# A nanobody against the helical face of a fungal copper chaperone

A surface that mixes charged and nonpolar side chains poses a chemical problem: a binder has to cover the nonpolar groups without taking water from nearby charges and leaving them unpaired. This run met that problem on a largely helical face of the cytochrome c oxidase copper chaperone from Agaricomycotina, possibly a single domain of the full protein. The binder was a 119-residue nanobody.

Target sequence: MSVVAKAGAPAAESCPMPAKNPLNPQGLKPCCACPQTKSERDDCFLRYDPSEAPSKCADVLQKHIACMRSYGFDV

Starting nanobody: QVQLVESGGGLVQPGGSLRLSCAASGFTFEEYMMYWVRQAPGKGPEWLSHMVDSSDYTKYTDSVKGRFTISRDNAKNTLYLQMNSLKPDDTAVYYCVAFNLFHPELKYWGQGTQVTVSS

The two are predicted to dock like this:
């Protein structure tokens, strides 16, 4: 049985992970693809209140988004 | 489609305990940072506790540290707040808040659950 993997949404209840792609041949999950930038984002978001965190953590968030996009995640 | 529904509030005596639940639906629970916030009458919101996606990243404000415990069950898409040693000063509406970790402008609030601590 051949499987053609496309970016497609399974049922909403399962909240799909991004499909495997050439930028992510190992099939890393979003939680695992960019651990360094994820840690920096999470540490910053823990430091600031939710009203402040989006502005105070904008730079570290953009670095994590860029890393995730380099793996083909649609973030 | 996103929903956050708090439950478990009520009237309790000082020194008592309550456990609040926040049932989440309509989003990938692990992509959201979850918060508990309360608002007492005549006061601004107080951010009590939060946790990032899975486990090791929890934080508490000083006023509740040691008395309140945040936890989440990702299989049930549910956030919890265990409240022990309740004081009259804990009387407030308690809200569950979710922030998308990649798009933090996307935030959702529940309707709130009233907690009243009184003799």
């Amino acid at each position: 049985m051949s499987v053609v993997a496309k970016a497609g949404a399974p049922a909403a209840e399962s909240c799909p992970m991004p499909a495997k792609n050439p930028l992510n041949p190992q099939g890393l999950k979003p939680c695992c693809a960019c651990p360094q930038t994820k840690s920096e984002r999470d540490d910053c978001f823990l430091r600031y209140d939710p009203s402040e965190a989006p502005s105070k953590c904008a730079d570290v968030l953009q670095k994590h988004i860029a890393c995730m996009r380099s793996y083909g995640f649609d973030v | 489609q996103v929903q956050l529904v708090e439950s478990g509030g009520g009237l309790v005596q000082p020194g008592g305990s309550l456990r609040l639940s926040c049932a989440a639906s309509g989003f990938t629970f692990e992509e959201y940072m979850m918060y508990w916030v309360r608002q007492a009458p005549g006061k601004g919101p107080e951010w009590l506790s939060h946790m990032v996606d899975s486990s090791d990243y929890t934080k508490y404000t000083d006023s509740v540290k040691g008395r309140f415990t945040i936890s989440r069950d990702n299989a049930k898409n549910t956030l919890y707040l265990q409240m022990n040693s309740l004081k009259p000063d804990d009387t407030a509406v308690y809200y569950c808040v979710a922030f998308n970790l990649f798009h933090p402008e996307l935030k959702y609030w529940g309707q709130g659950t009233q907690v009243t601590v009184s003799s």

All structures and outcomes here, whether gains, losses or ties, are computational predictions and were not measured. Residues are numbered sequentially along each chain, without an antibody numbering scheme. Each step mutated the working design, meaning the best nanobody so far, and was judged against it. The starting sequence could not be placed on the target with confidence.

## CDR2 and CDR3 on the target helices

The first step, V52I/F99Q, scored far above the start and became the working design. The nanobody now had a credible position, with I52 in CDR2 lying against target D42 and Q99 in CDR3 grazing target P50 and P54. Isoleucine added a little nonpolar reach, while glutamine replaced a bulky ring with a flexible polar chain. Since the two arrived together, neither could be given the credit.

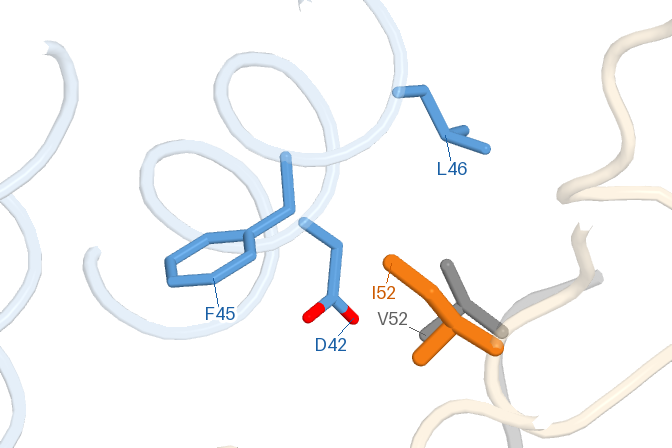
V52I beside target D42, F45 and L46, with the old side chain in gray, the new one in orange and target residues in blue. In every panel, a dashed line is a polar contact in that particular model; some don't hold up in repeat predictions, and the text doesn't count them.

F102L, in CDR3, was predicted to impair binding. The phenylalanine had spanned target H64, I65, M68 and V75, whereas leucine kept only V75. Both side chains are hydrophobic, so the patch seemed to need the reach and broad face of the phenyl ring as well.

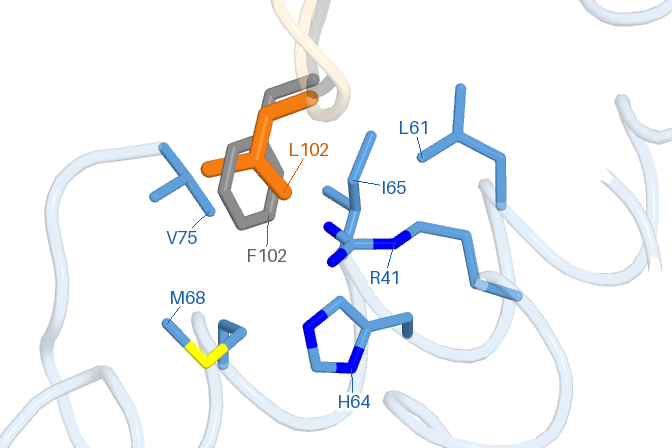
F102L with target R41, L61, H64, I65, M68 and V75.

K59V, in CDR2, also scored below the working design. Lysine had laid its chain against target L46 and hydrogen bonded to the backbone of target R47. Valine still touched L46, but its side chain cannot donate a hydrogen bond, and the nanobody shifted on the target. The lysine's combination of a long hydrocarbon stem and a polar tip probably helped fix the orientation.

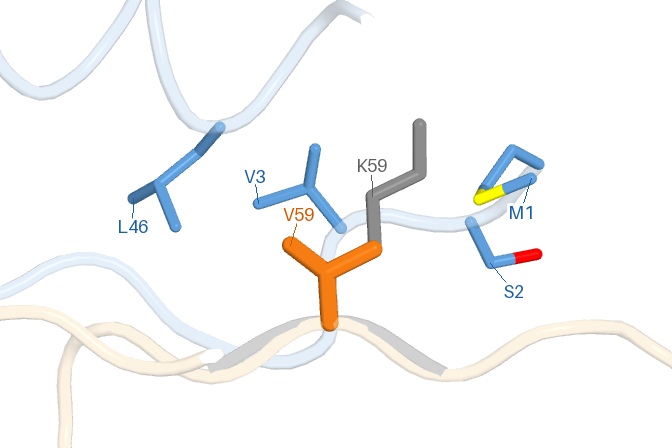
K59V with target M1, S2, V3 and L46, the old binder overlaid on the new pose.

With F102H, predicted affinity was much lower. Histidine, like leucine, held on to target V75 alone, and nanobody P104 also lost its contact with target F45. A smaller, polar ring was apparently a poor substitute on this mostly nonpolar patch, despite being aromatic.

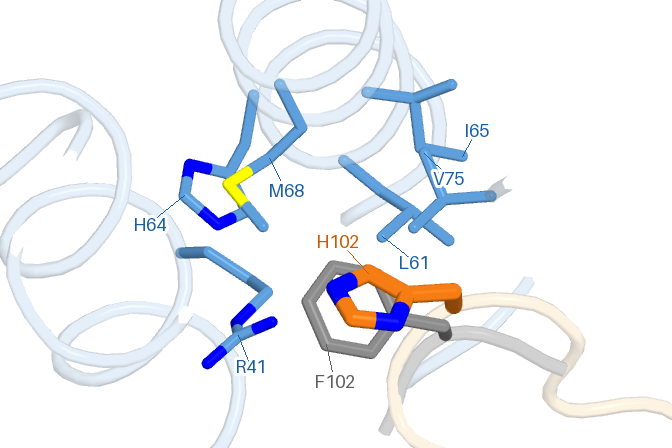
F102H shown against target R41, L61, H64, I65, M68 and V75.

Next door, H103F was disfavored by the calculation. Either ring only brushed target V75, so the added hydrophobicity found little to cover. Elsewhere, nanobody H50 gained a hydrogen bond to the backbone of target L46, while nanobody K59 stopped packing against that leucine. The local contacts did not explain the drop.

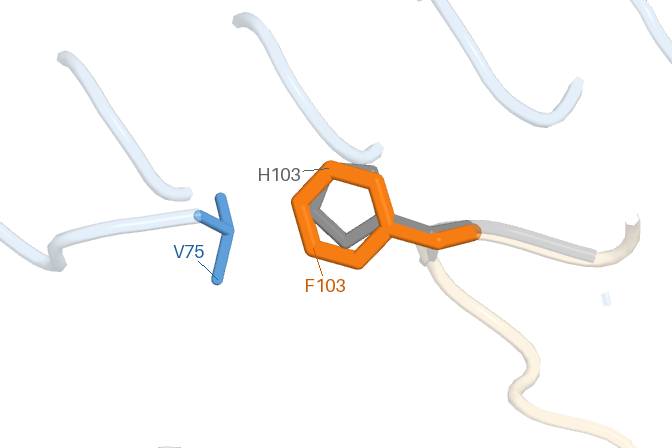
H103F near target V75.

P104A scored below the working design. This CDR3 proline had nestled among target F45, P54 and L61, and alanine reached only P54. The ring probably contributed both a compact nonpolar surface and a restraint on the loop backbone, neither of which a methyl group could match.

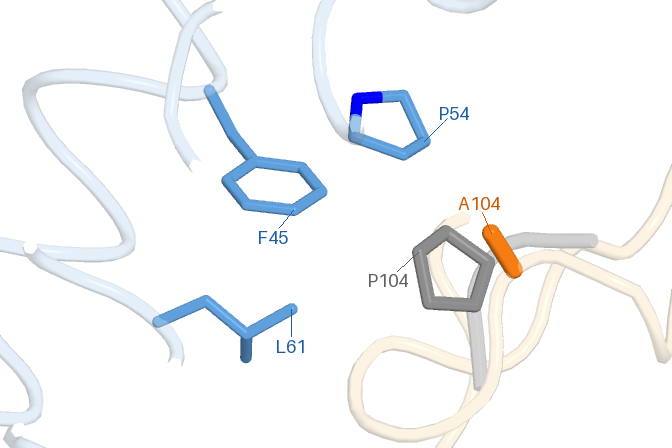
P104A with target F45, P54 and L61.

L101F was predicted to impair binding severely. Leucine, also in CDR3, had rested against target R41 and F45, and with phenylalanine the complex could no longer be modelled reliably. The larger, rigid ring may not have fitted there, though no dependable structure remained to show it.

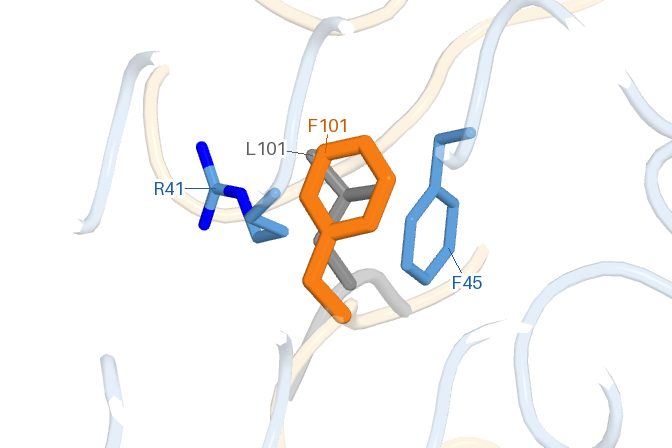
L101F and target residues R41 and F45.

For H103A, predicted affinity was lower. The faint contact with target V75 disappeared, and nanobody K59 again came away from target L46. So slight a local contact hardly accounted for the result, and the effect may have been indirect. The working design still carried only V52I/F99Q.

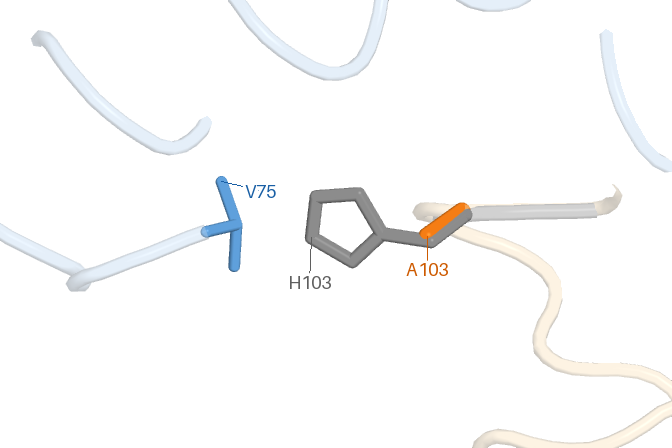
H103A beside target V75.

## The surface around target F45, L46 and P50

The CDR1 pair T28S/M33V scored far below the working design. Nanobody T28 had made no lasting contact with the target, whereas M33 had leaned on target F45 and P50. After the mutations, no reliable placement was found. Shortening the methionine was the more obvious suspect, but this step could not separate the two.

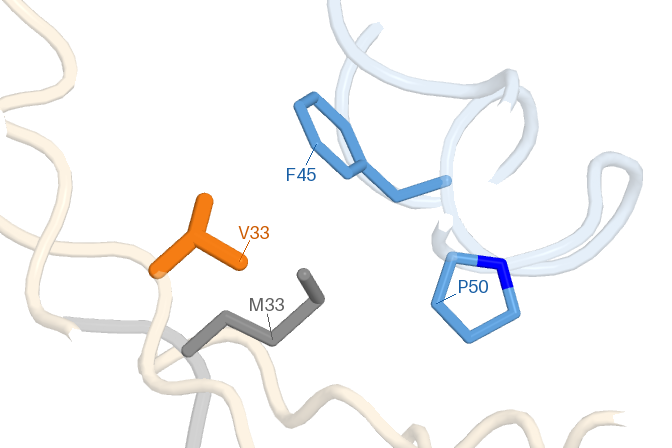
M33V, from the T28S/M33V pair, with target F45 and P50.

Y35F, also in CDR1, was predicted to improve binding and joined the working design. Both rings sat against target P50, so the chemical difference was just a hydroxyl. Around it, nanobody Q99 settled onto P50 while M33 moved off it. A proline ring offers no hydrogen-bonding partner, and removing the hydroxyl may have let these residues pack more comfortably.

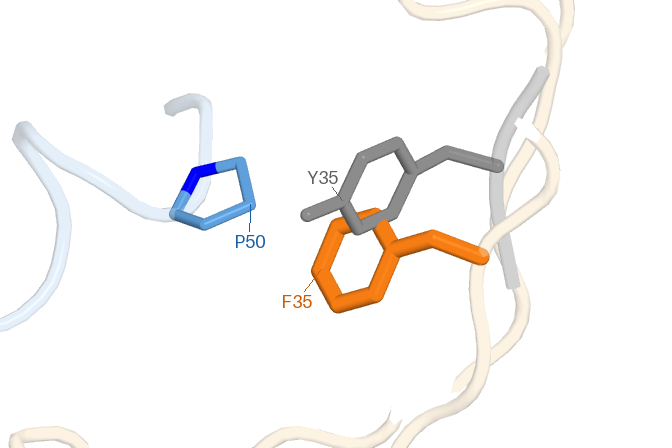
Y35F against target P50.

L101V was strongly disfavored by the calculation. In the new working design, leucine packed against target R41 and F45, and its backbone hydrogen bonded to R41. Valine kept both packing partners, but the hydrogen bond went and the nanobody changed position. A shorter side chain, branched right next to the backbone, could plausibly reach the same surface only by moving the loop.

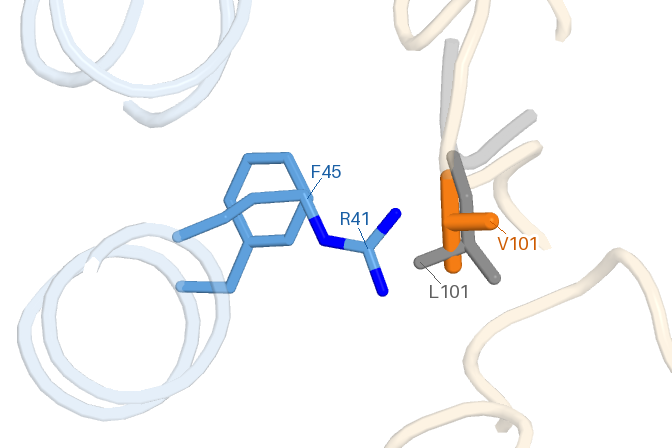
L101V with target R41 and F45.

With H50S in CDR2, predicted affinity was higher, and the mutation was carried forward. Histidine had hydrogen bonded to the backbone of target F45 and pressed against target L46, which serine scarcely reached. Nanobody K59 also lost its hydrogen bond to the backbone of target R47, but nanobody M33 now packed against L46. Removing the ring may have relieved crowding and allowed a better nonpolar fit, worth more than those hydrogen bonds.

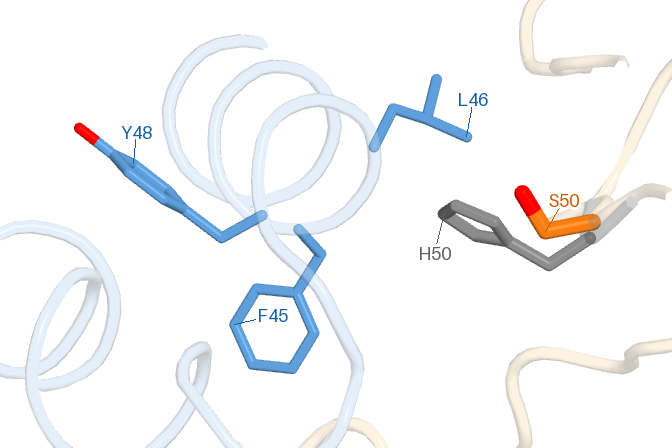
H50S with target F45, L46 and Y48.

M33V on its own scored below this working design. Methionine had covered target F45 and L46, valine only skimmed them, and nanobody K59 lost its packing on L46 too. The long, flexible chain seemed necessary to bridge the gap. This fitted the earlier T28S/M33V result, although the different background left the role of T28S unsettled.

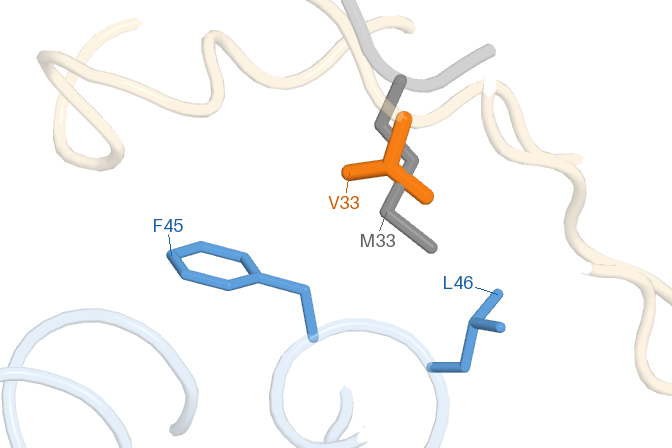
M33V beside target F45 and L46.

## The charged edge and the periphery

D53I, in CDR2, was predicted to impair binding. The aspartate had formed a salt bridge with target K38 while sitting close to the like charge of target D42. Isoleucine removed both interactions and found no stable contact of its own. The nanobody shifted, and its S54 picked up a hydrogen bond to K38. The salt bridge was apparently worth more than the nearby repulsion cost.

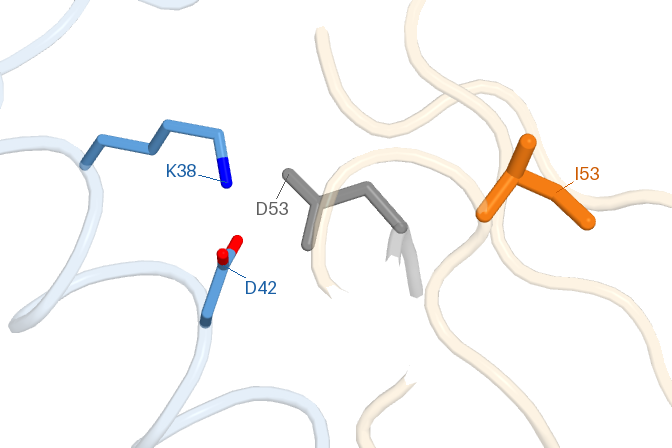
D53I with target K38 and D42.

Y57K/H103R scored level with the working design and was not adopted. In CDR2, Y57 had hydrogen bonded to target S39 and lain across target D42 and L46. Lysine gave up S39 and L46, kept its packing on D42 and added a salt bridge to it, but also approached the positive target K38. Arginine at nanobody position 103 lost the marginal touch on target V75. Gains and losses may have cancelled, within position 57 or between the two mutations.

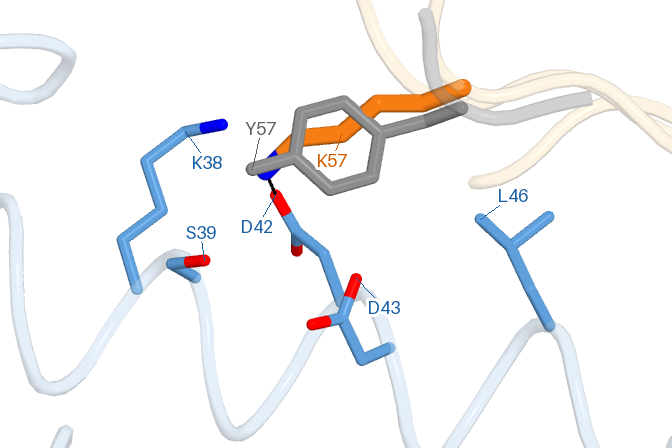
Y57K, from the Y57K/H103R pair, with target K38, S39, D42, D43 and L46.

The calculation disfavored F29L. Neither side chain made a persistent contact with the target, and the only change noted at the interface was new packing of nanobody K107 on target P50. The contacts therefore offered no explanation. A phenylalanine here commonly supports CDR1 from within the fold, and leucine may have done that less well.

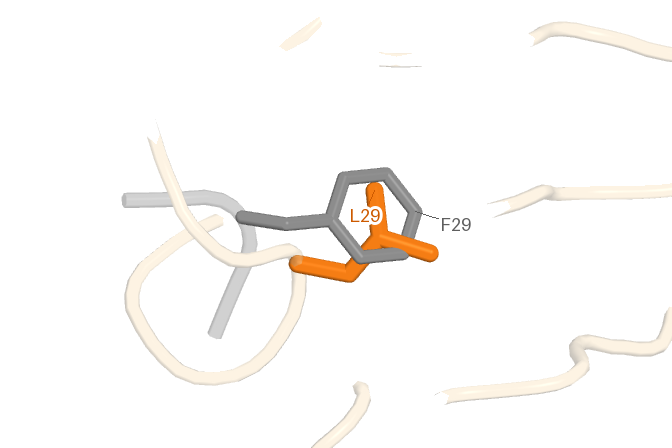
F29L, with no target residue close enough to be drawn.

## CDR3 and its neighbors around target F45

For S50T/L101I, predicted affinity was far lower. Threonine made fuller contact with target L46 than serine had, but isoleucine kept only target R41 and lost F45. The nanobody moved, its M33 left L46, and its Q99 lost both its packing on target P50 and a hydrogen bond to that residue's backbone. Isoleucine branches next to the backbone, as valine does, which suggested a shared difficulty at position 101, but the threonine could also have been responsible.

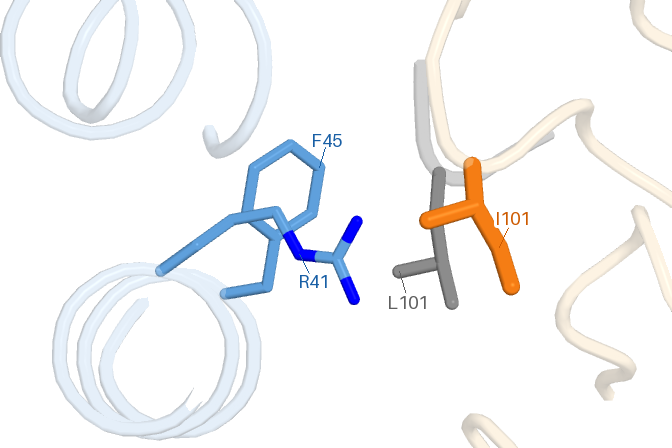
L101I, from the S50T/L101I pair, with target R41 and F45.

P104Y scored far below the working design. Tyrosine kept target F45 and P54 but exchanged L61 for A53, and nanobody Q99 lost its packing and hydrogen bond at target P50. Taken with the alanine result, this suggested that the site suited proline's particular size and backbone constraint, with a large ring disturbing the rest of the loop.

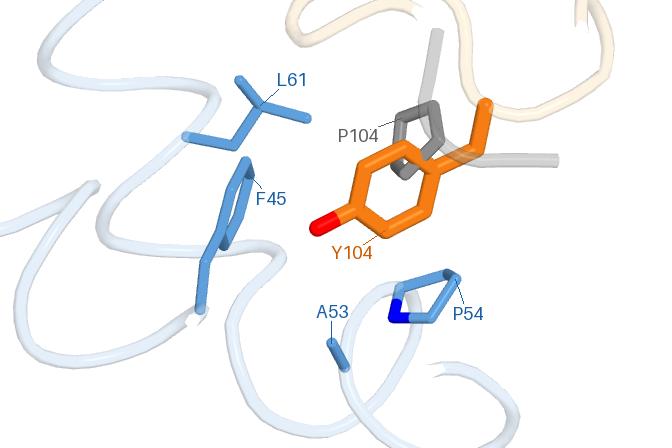
P104Y with target F45, A53, P54 and L61.

F35W/L101M was predicted to impair binding. Tryptophan still lay on target P50, methionine kept target R41 and F45 while extending to D42, and nanobody K107 gained a contact with P50. These contacts gave no clear reason for the decline. The larger ring might have crowded its neighbors, or the flexible methionine might have fitted less snugly, but the pair could not be disentangled.

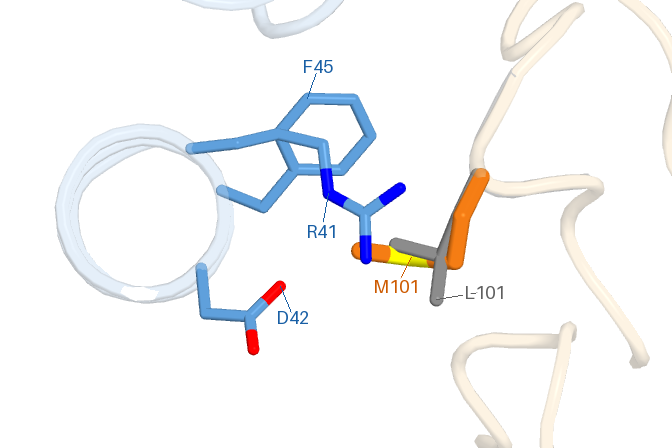
L101M, from the F35W/L101M pair, with target R41, D42 and F45.

## The resulting interface

The best design of the run carried Y35F/H50S/V52I/F99Q. It scored far above the starting nanobody, and its interface was predicted with confidence.

Final nanobody: QVQLVESGGGLVQPGGSLRLSCAASGFTFEEYMMFWVRQAPGKGPEWLSSMIDSSDYTKYTDSVKGRFTISRDNAKNTLYLQMNSLKPDDTAVYYCVAQNLFHPELKYWGQGTQVTVSS

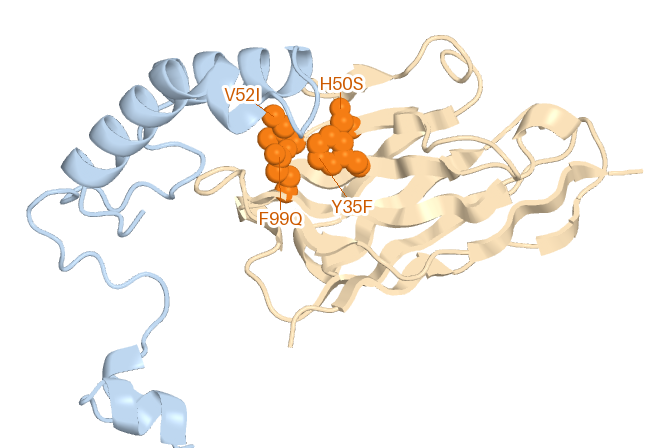
The whole final complex, with the target in pale blue, the nanobody in pale orange and the side chains that differ from the start as orange spheres.

## What this target wants from a binder

The predictions favored closely fitted nonpolar side chains across the hydrophobic part of this face. In CDR3, that meant the broad ring of F102 over target H64, I65, M68 and V75, the compact P104 among target F45, P54 and L61, and L101 against target R41 and F45. From CDR1, the long M33 reached target F45 and L46, with a small serine preferred to histidine at nearby nanobody position 50. Target P50 was covered by nanobody F35, framework W47 and Q99, the last also hydrogen bonding to its backbone.

At the polar edge, the calculation favored an acid at nanobody position 53 to pair with target K38, and the long, polar-tipped K59, which in the final model packed on target L46 and hydrogen bonded to its backbone. Nanobody I52 and Y57 covered target D42 and L46, and Y57 also hydrogen bonded to target S39, although a lysine there was tolerated in combination with H103R.

The predictions argued against shortening nanobody residues 33 and 59, replacing F102 with something smaller or more polar, and changing the size or shape of L101 or P104. Even F29 and H103, with little or no target contact, were not free to change. Added bulk and extra contacts were no guarantee of a gain, and what the calculation appeared to favor was a side chain that fitted its own site while letting its neighbors fit theirs.